# Recognition of a Psychrilyobacter DUF952 protein by a minibinder

The target was a DUF952 domain-containing protein from Psychrilyobacter.

Target sequence: MIFHIVDKDYWLSQVSSGEYLTSCLDSEGFIHCSDLHKVTHVANQIYKGVKNLILLCIDEDKVHAEVKWEDLYNLNYDYPHIYGVLNIEAVISIHEFEPNEKGCFSIPNDLI

Starting binder: GKSRKEKFDELEKRVKKLLKERKFREVFRAIREYLRSSDLSEETIKEMGEELFLIGHRGLYPKELSEALEKWLENLRKAVEND

Here is the predicted structure of the unmutated complex.
């Protein structure tokens, strides 16, 4: 199970076209994801206080593009990267991902 | 060998050229290669790598991405000068 954070309206605009891609696919060659243990760390670093986000739960076995677990940035931790567009059927659940009053994120209760 | 300053100056020239051409894949590749072969302290490399990871993860559009990478490069210059 791998996770991707995205703006809800952006996701909805992409789903209507049948596939999902981000600007980082063009700029880095892959879509950034994380495992469950790191997803809130990433959110709190770059999305603190940002509203209207959703968390995509992705079954990596259903992803058509190559998924690589790698450490490209000397973090001593492997993150999952999707090397192509994300086929929508690989997203097995979607969760509201809202910050608390301090702007911090936690794992959605309906994901447990 | 090249000095730490010479290695940074070469990276800076390469990255600025690539940014003008909007060849972001090559920018990220060049920076990752530099950090991998750098003689900066392990802590500095990890801090600069974390910052770069978060820039990539934000999914910025080309203009904002260029601005973030130029700021990252300035932060690296300061780290090189202080190390």
């Amino acid at each position: 199970m791998i996770f991707h954070i995205v703006d809800k309206d952006y996701w909805l605009s992409q789903v209507s076209s049948g596939e999902y891609l981000t600007s980082c696919l063009d700029s880095e060659g892959f879509i950034h994801c994380s495992d469950l243990h790191k997803v809130t760390h990433v959110a709190n670093q770059i999305y603190k206080g940002v509203k209207n986000l959703i968390l995509l739960c992705i079954d990596e076995d259903k992803v058509h593009a190559e998924v690589k677990w790698e450490d490209l940035y000397n973090l001593n931790y492997d993150y999952p990267h999707i090397y192509g567009v994300l086929n929508i059927e690989a997203v097995i659940s979607i969760h509201e991902f809202e910050p608390n009053e301090k702007g911090c994120f936690s794992i959605p209760n309906d994901l447990i | 060998g090249k000095s730490r300053k010479e290695k940074f100056d070469e990276l800076e020239k390469r990255v600025k050229k690539l940014l003008k051409e909007r060849k972001f894949r090559e920018v990220f590749r060049a920076i990752r290669e530099y950090l991998r072969s750098s003689d900066l302290s392990e802590e500095t490399i990890k801090e600069m790598g974390e910052e770069l990871f978060l820039i990539g993860h934000r999914g910025l559009y080309p203009k904002e991405l260029s601005e973030a990478l130029e700021k990252w490069l300035e932060n690296l210059r300061k780290a090189v000068e202080n190390d």

All structures and binding outcomes here were predicted by computer, and none was measured.

## Binder helices 2 and 3 against the target

The first mutant, Glu50Asp/Arg58Met, changed a binder glutamate hydrogen-bonded to target His41 and an arginine resting on target Ile46. Computed binding went down, and the starting design was kept. No reliable bound structure emerged, but the shorter aspartate may have struggled to reach the histidine.

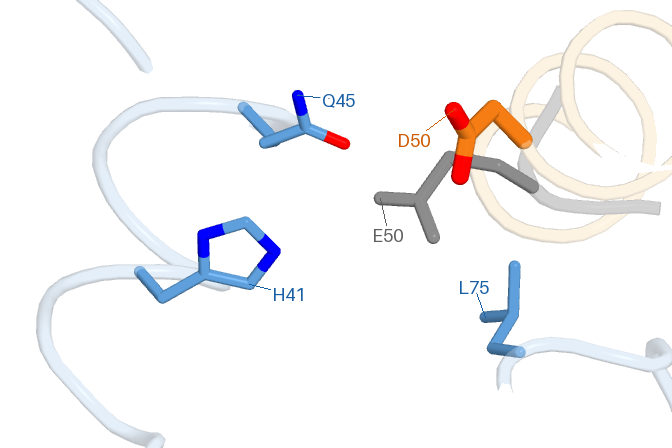
Glu50Asp near target His41, Gln45 and Leu75, with the old side chain gray, the new one orange and target residues blue. Throughout, dashed lines are the polar contacts of just the one model drawn; the text counts only contacts that most of the models share.

Arg25Ala/Arg32Met/Phe53Arg/Tyr61Asn came next. Binder Arg25 had hydrogen-bonded to the target backbone from Leu25 to Ser27, Arg32 had met target Leu72 and Tyr73, and Phe53 had lain against target His32, Val42, Tyr73, Leu75 and Tyr79; binder Tyr61 had no lasting partner. A large predicted loss ruled the mutant out. Its placement was uncertain, though a charge among largely nonpolar neighbors was one plausible cost.

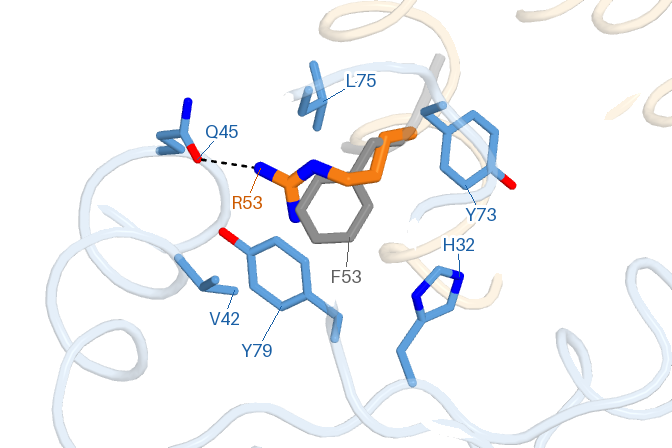
Phe53Arg with target His32, Val42, Tyr73, Leu75 and Tyr79.

Phe28Leu/Glu50Asn/Leu60Ile/Leu65Val altered the ring against target Glu28, the partner of target His41, and two leucines that grazed target Ser23 and Ser27. It was predicted to impair binding severely and was dropped. Without a dependable model of the complex, the damage could not be traced to one swap.

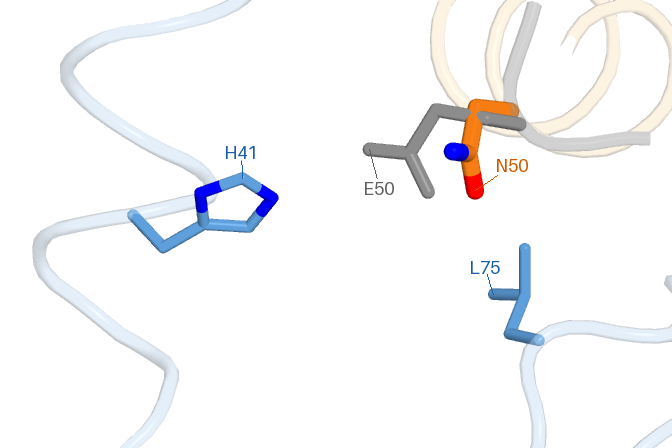
Glu50Asn, laid onto the earlier design's pose, with target His41 and Leu75.

In Gly49Val/Leu60His, the old glycine had brushed target Tyr73 and Leu75, and the leucine target Ser23. Computed binding fell sharply, and neither swap was kept. The binding geometry was unresolved; a branched valine may have crowded a spot where glycine allowed close approach.

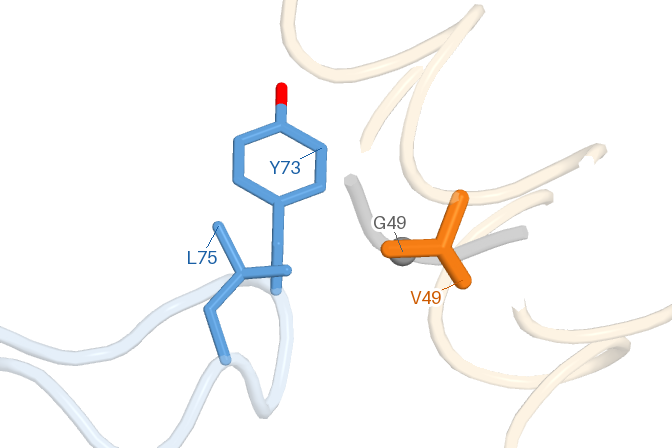
Gly49Val beside target Tyr73 and Leu75.

Leu52Val/Gly56Arg replaced a leucine lying on target Tyr73 and a glycine just within reach of target Cys24, Glu28 and His32. The pair was predicted to be strongly deleterious and was discarded. No trustworthy arrangement was found, perhaps because arginine lacked room or valine covered the tyrosine poorly.

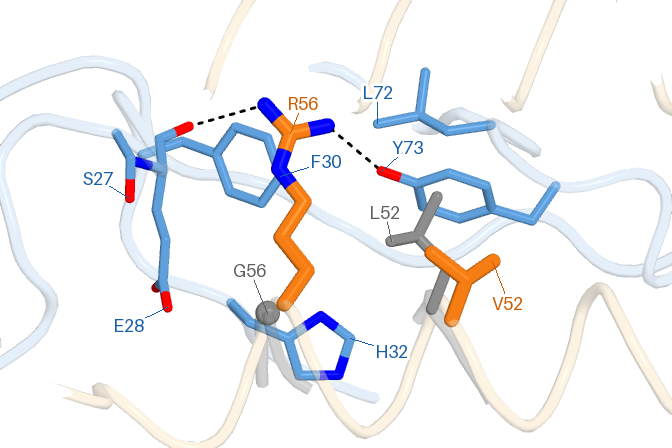
Gly56Arg and Leu52Val with target Glu28, His32 and Tyr73.

## The surface around target His32 and Ile46

Lys46Gln/Leu54Phe changed a lysine that skimmed target Asn74 and Leu75 and a leucine seated on target Gln45 and Ile46. Computed binding went up, making this the best design so far. Binder Phe54 kept those partners and added target His41 and Val42, the latter no longer met by binder Phe53. The glutamine stayed peripheral, so broader coverage by the ring was the likelier explanation, although the swaps were not separated.

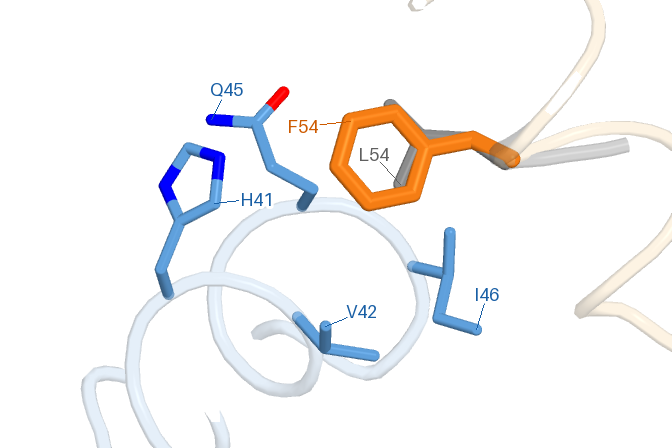
Leu54Phe with target His41, Val42, Gln45 and Ile46.

His57Ala/Gly59Glu altered a histidine touching target His32, Val42 and Ile46, and a glycine whose backbone hydrogen-bonded to target Ser23. The mutant was predicted to be neutral and was not adopted. Alanine retained only target His32, while glutamate kept the backbone bond and added target Thr22 and Cys24. With binder Arg25 also losing some contacts, gains and losses may have cancelled.

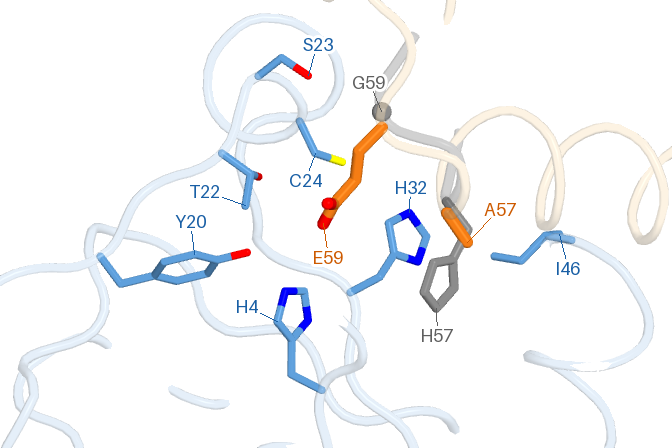
His57Ala and Gly59Glu with target Thr22, Ser23, Cys24, His32 and Ile46.

Phe53Met/His57Ala shortened the same histidine and replaced the ring lying against target His32, Tyr73, Leu75 and Tyr79. It was predicted to improve binding, and both swaps were carried forward. Methionine held the last three partners, alanine touched target His32, and binder Arg32 traded its hydrogen bond to target Tyr73 for a salt bridge with target Glu28. A flexible chain and a smaller neighbor may together have let the helices settle more favorably.

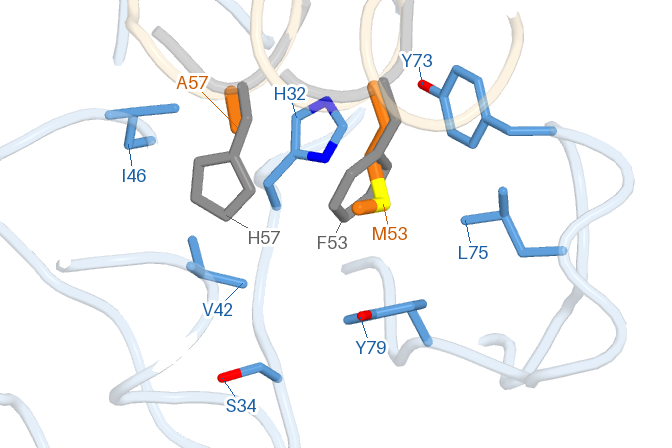
Phe53Met and His57Ala with target His32, Tyr73, Leu75 and Tyr79.

Arg25Gly/Ala57Leu removed the arginine lying along target Leu25 to Glu28 and enlarged the alanine on target His32. The result was a predicted loss, and the mutant was set aside. Leucine gained target Val42, but glycine kept only the backbone bond to target Ser27. Lost side-chain contacts and glycine's tendency to loosen helices could both have contributed.

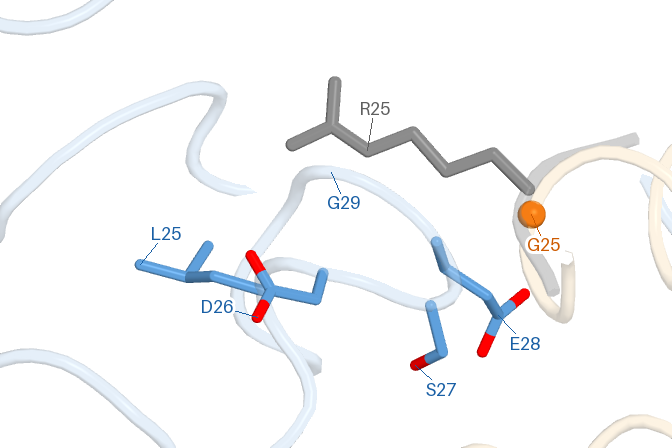
Arg25Gly beside target Leu25 through Gly29.

Phe54Val/Ala57Phe replaced the ring spanning target His41, Val42, Gln45 and Ile46, along with the alanine on target His32. Computed binding dropped steeply, so the best design so far stood. Valine lost target His41 and Val42, while the new phenylalanine reached target His32, Cys33, Val42 and Ile46. Bulk one helical turn away apparently could not substitute for binder Phe54.

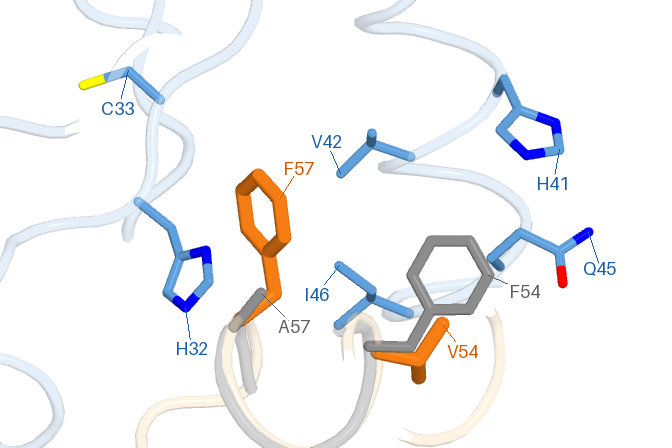
Ala57Phe and Phe54Val with target His32, His41, Val42 and Ile46.

Glu10Ile/Arg58Lys changed a glutamate off the interface and the arginine on target Ile46. Predicted binding was essentially unchanged, and neither swap was retained. Isoleucine found no partner, and lysine lay on the same target residue, suggesting that either long side chain could serve.

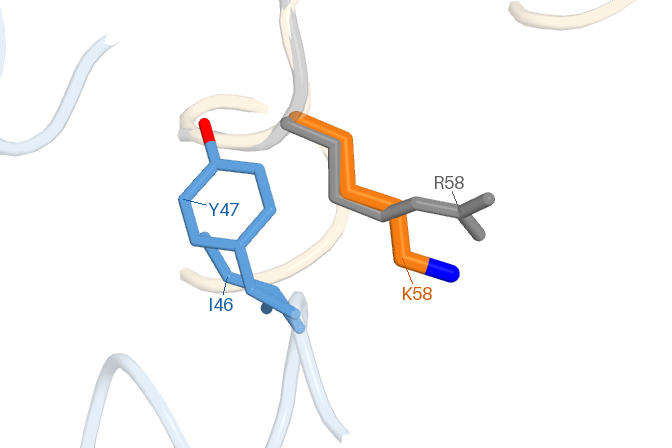
Arg58Lys with target Ile46 and Tyr47.

## Target Glu28 and the Tyr73 loop

Arg25Met/Leu35Phe replaced the arginine along target Leu25 to Glu28 and a leucine grazing target Asn74. Computed binding held level, and the mutant was not taken further. Methionine lost the hydrogen bonds to target Leu25 and Asp26 but kept the contacts with target Ser27 and Glu28, so a long chain may have mattered more than charge. The phenylalanine stayed marginal, and binder Arg32 lost its salt bridge without evident net cost.

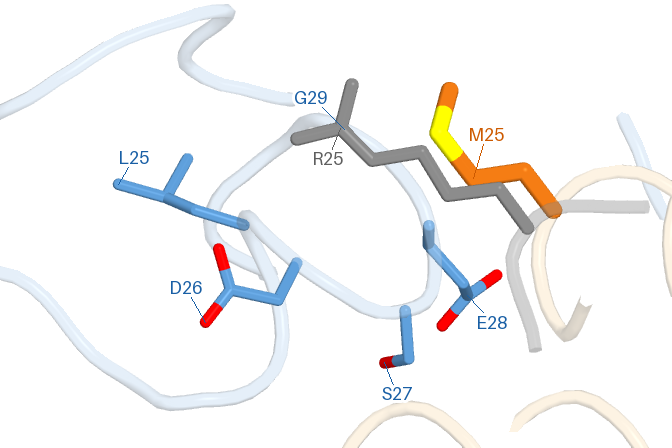
Arg25Met beside target Leu25 through Gly29.

Arg32Asn/Leu52Asn/Gly59Ala/Leu60Tyr changed the arginine engaging target Glu28, Leu72 and Tyr73, the leucine on that tyrosine, and two loop residues by target Ser23. A large predicted loss excluded it. Binder Asn32 hydrogen-bonded to target Leu72 and Asn74, and binder Tyr60 took over the backbone bond to target Ser23. However, the salt bridge vanished and target Tyr73 lost much of its cover, which the new polar bonds probably could not repay.

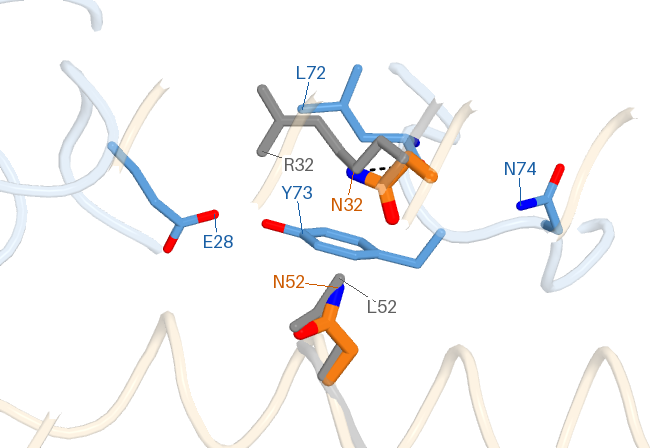
Arg32Asn and Leu52Asn with target Glu28, Leu72, Tyr73 and Asn74.

Leu35Glu/Glu42Phe/Met53Gln/Ala57Gly altered light contacts with target Asn74 and Asn76, the methionine among target Tyr73, Leu75 and Tyr79, and the alanine on target His32. It was predicted to impair binding greatly and was abandoned. The complex could not be modelled with confidence; a polar amide in a nonpolar site and a glycine in a helix were both suspects.

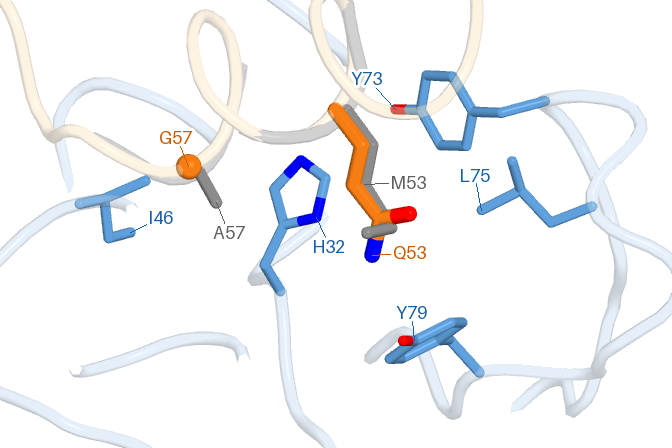
Met53Gln and Ala57Gly, laid onto the earlier design's pose, with target His32, Tyr73, Leu75 and Tyr79.

Arg32Asn/Leu52Asp revisited two residues on target Tyr73, the arginine also touching target Leu72 and pairing with target Glu28. Computed binding declined, and the swaps were dropped. Both replacements still touched the tyrosine, but the salt bridge was gone and binder Phe54 lost target His41. Short polar chains probably offered the ring a poorer surface.

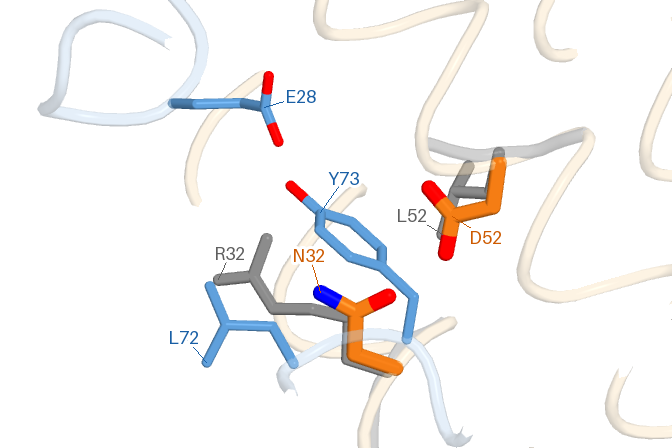
Arg32Asn and Leu52Asp with target Glu28, Leu72 and Tyr73.

## Target His41 to Tyr47 and the binder's periphery

In Leu18Ala/Gly59Pro/Lys71Glu/Trp72Tyr, only the old glycine had a steady contact, its backbone bond to target Ser23. The combination was predicted to be beneficial and became the best design so far. Proline gave up that bond and rested on target Tyr47, while the other three stayed off the interface. The new contact or a stiffer loop may have helped, but effects of the other swaps on the fold could not be excluded.

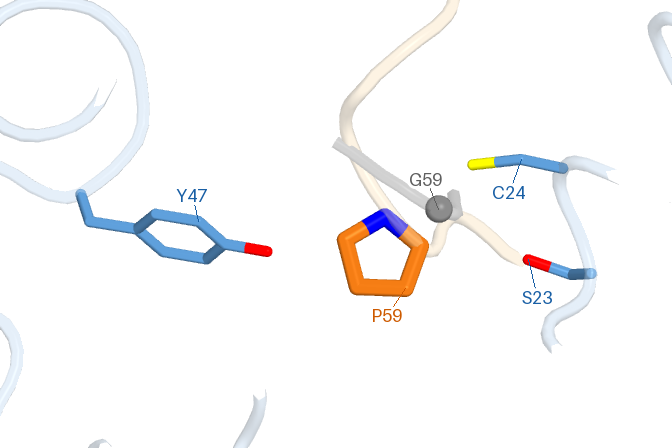
Gly59Pro with target Ser23, Cys24 and Tyr47.

Glu50Tyr/Leu60Glu replaced the hydrogen-bond partner of target His41 and the leucine skimming target Ser23. Computed binding fell heavily, and the mutant was rejected. Tyrosine kept the bond and added target Gln45, Ile46 and Leu75, while glutamate grazed target Tyr10. Yet binder Met53 lost target Tyr79 and binder Phe54 lost target Val42, suggesting that the new contacts displaced more useful ones.

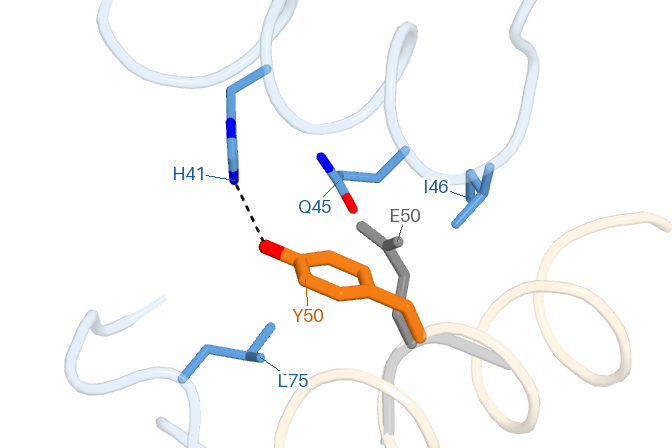
Glu50Tyr, with the old binder laid onto the new pose, near target His41, Gln45, Ile46 and Leu75.

Phe24Tyr/Glu50Met changed the ring on target Ser27 and, again, the glutamate bonded to target His41. A predicted loss left the best design so far in place. Tyrosine preserved the serine contact, whereas methionine exchanged the hydrogen bond for contact with target Leu75, probably an unfavorable trade.

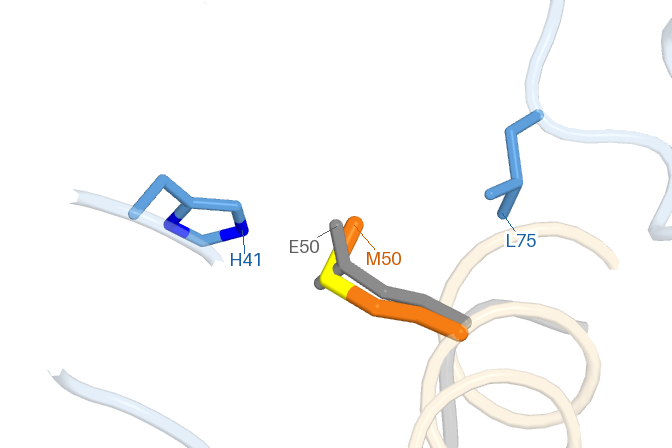
Glu50Met with target His41 and Leu75.

Glu21Lys/Leu40Met/Lys63Glu/Ser66Ile involved residues with no persistent target partners. It was predicted to be neutral and was not kept. The replacements also stayed clear of the target, which likely explained why even charge reversals made little difference.

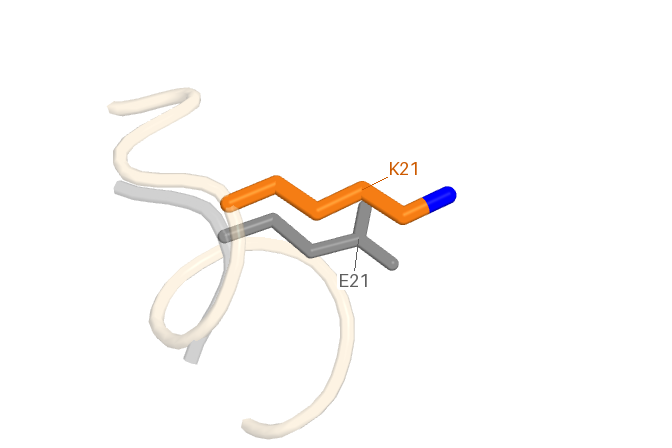
Glu21Lys, with no target residue near enough to draw.

## The whole interface

The best design overall carried Leu18Ala/Lys46Gln/Phe53Met/Leu54Phe/His57Ala/Gly59Pro/Lys71Glu/Trp72Tyr. Its interface was modelled with confidence, and its predicted binding was far better than that of the starting design.

Final binder: GKSRKEKFDELEKRVKKALKERKFREVFRAIREYLRSSDLSEETIQEMGEELMFIGARPLYPKELSEALEEYLENLRKAVEND

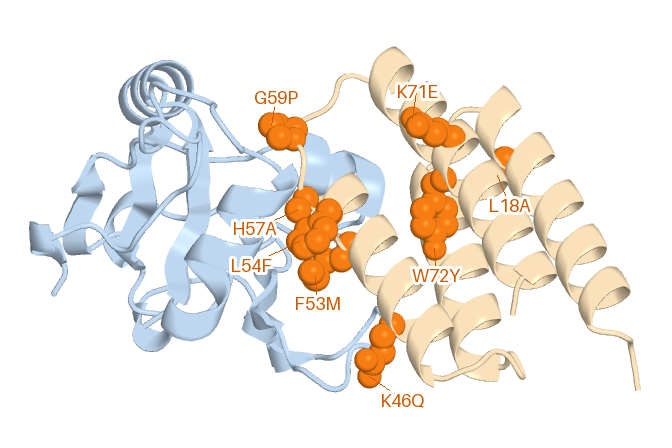
The final complex, with the target pale blue, the binder pale orange and side chains that differ from the start as orange spheres.

The predictions favored a nonpolar center on binder helix 3: Leu52 on target Tyr73, flexible Met53 among target Tyr73, Leu75 and Tyr79, aromatic Phe54 across target His41, Val42, Gln45 and Ile46, and small Ala57 against target His32. Around it, they favored glutamate at binder position 50 for target His41, long side chains at binder positions 25, 32 and 58, and proline at binder position 59 beside target Tyr47.

Because swaps always came in groups, these preferences remained inferences. The changes to avoid, judging by the predicted losses, were polar residues at binder positions 52 and 53, larger replacements for binder Gly49, Gly56 and Ala57, replacement of binder Glu50, and short side chains at binder positions 25, 32 and 54.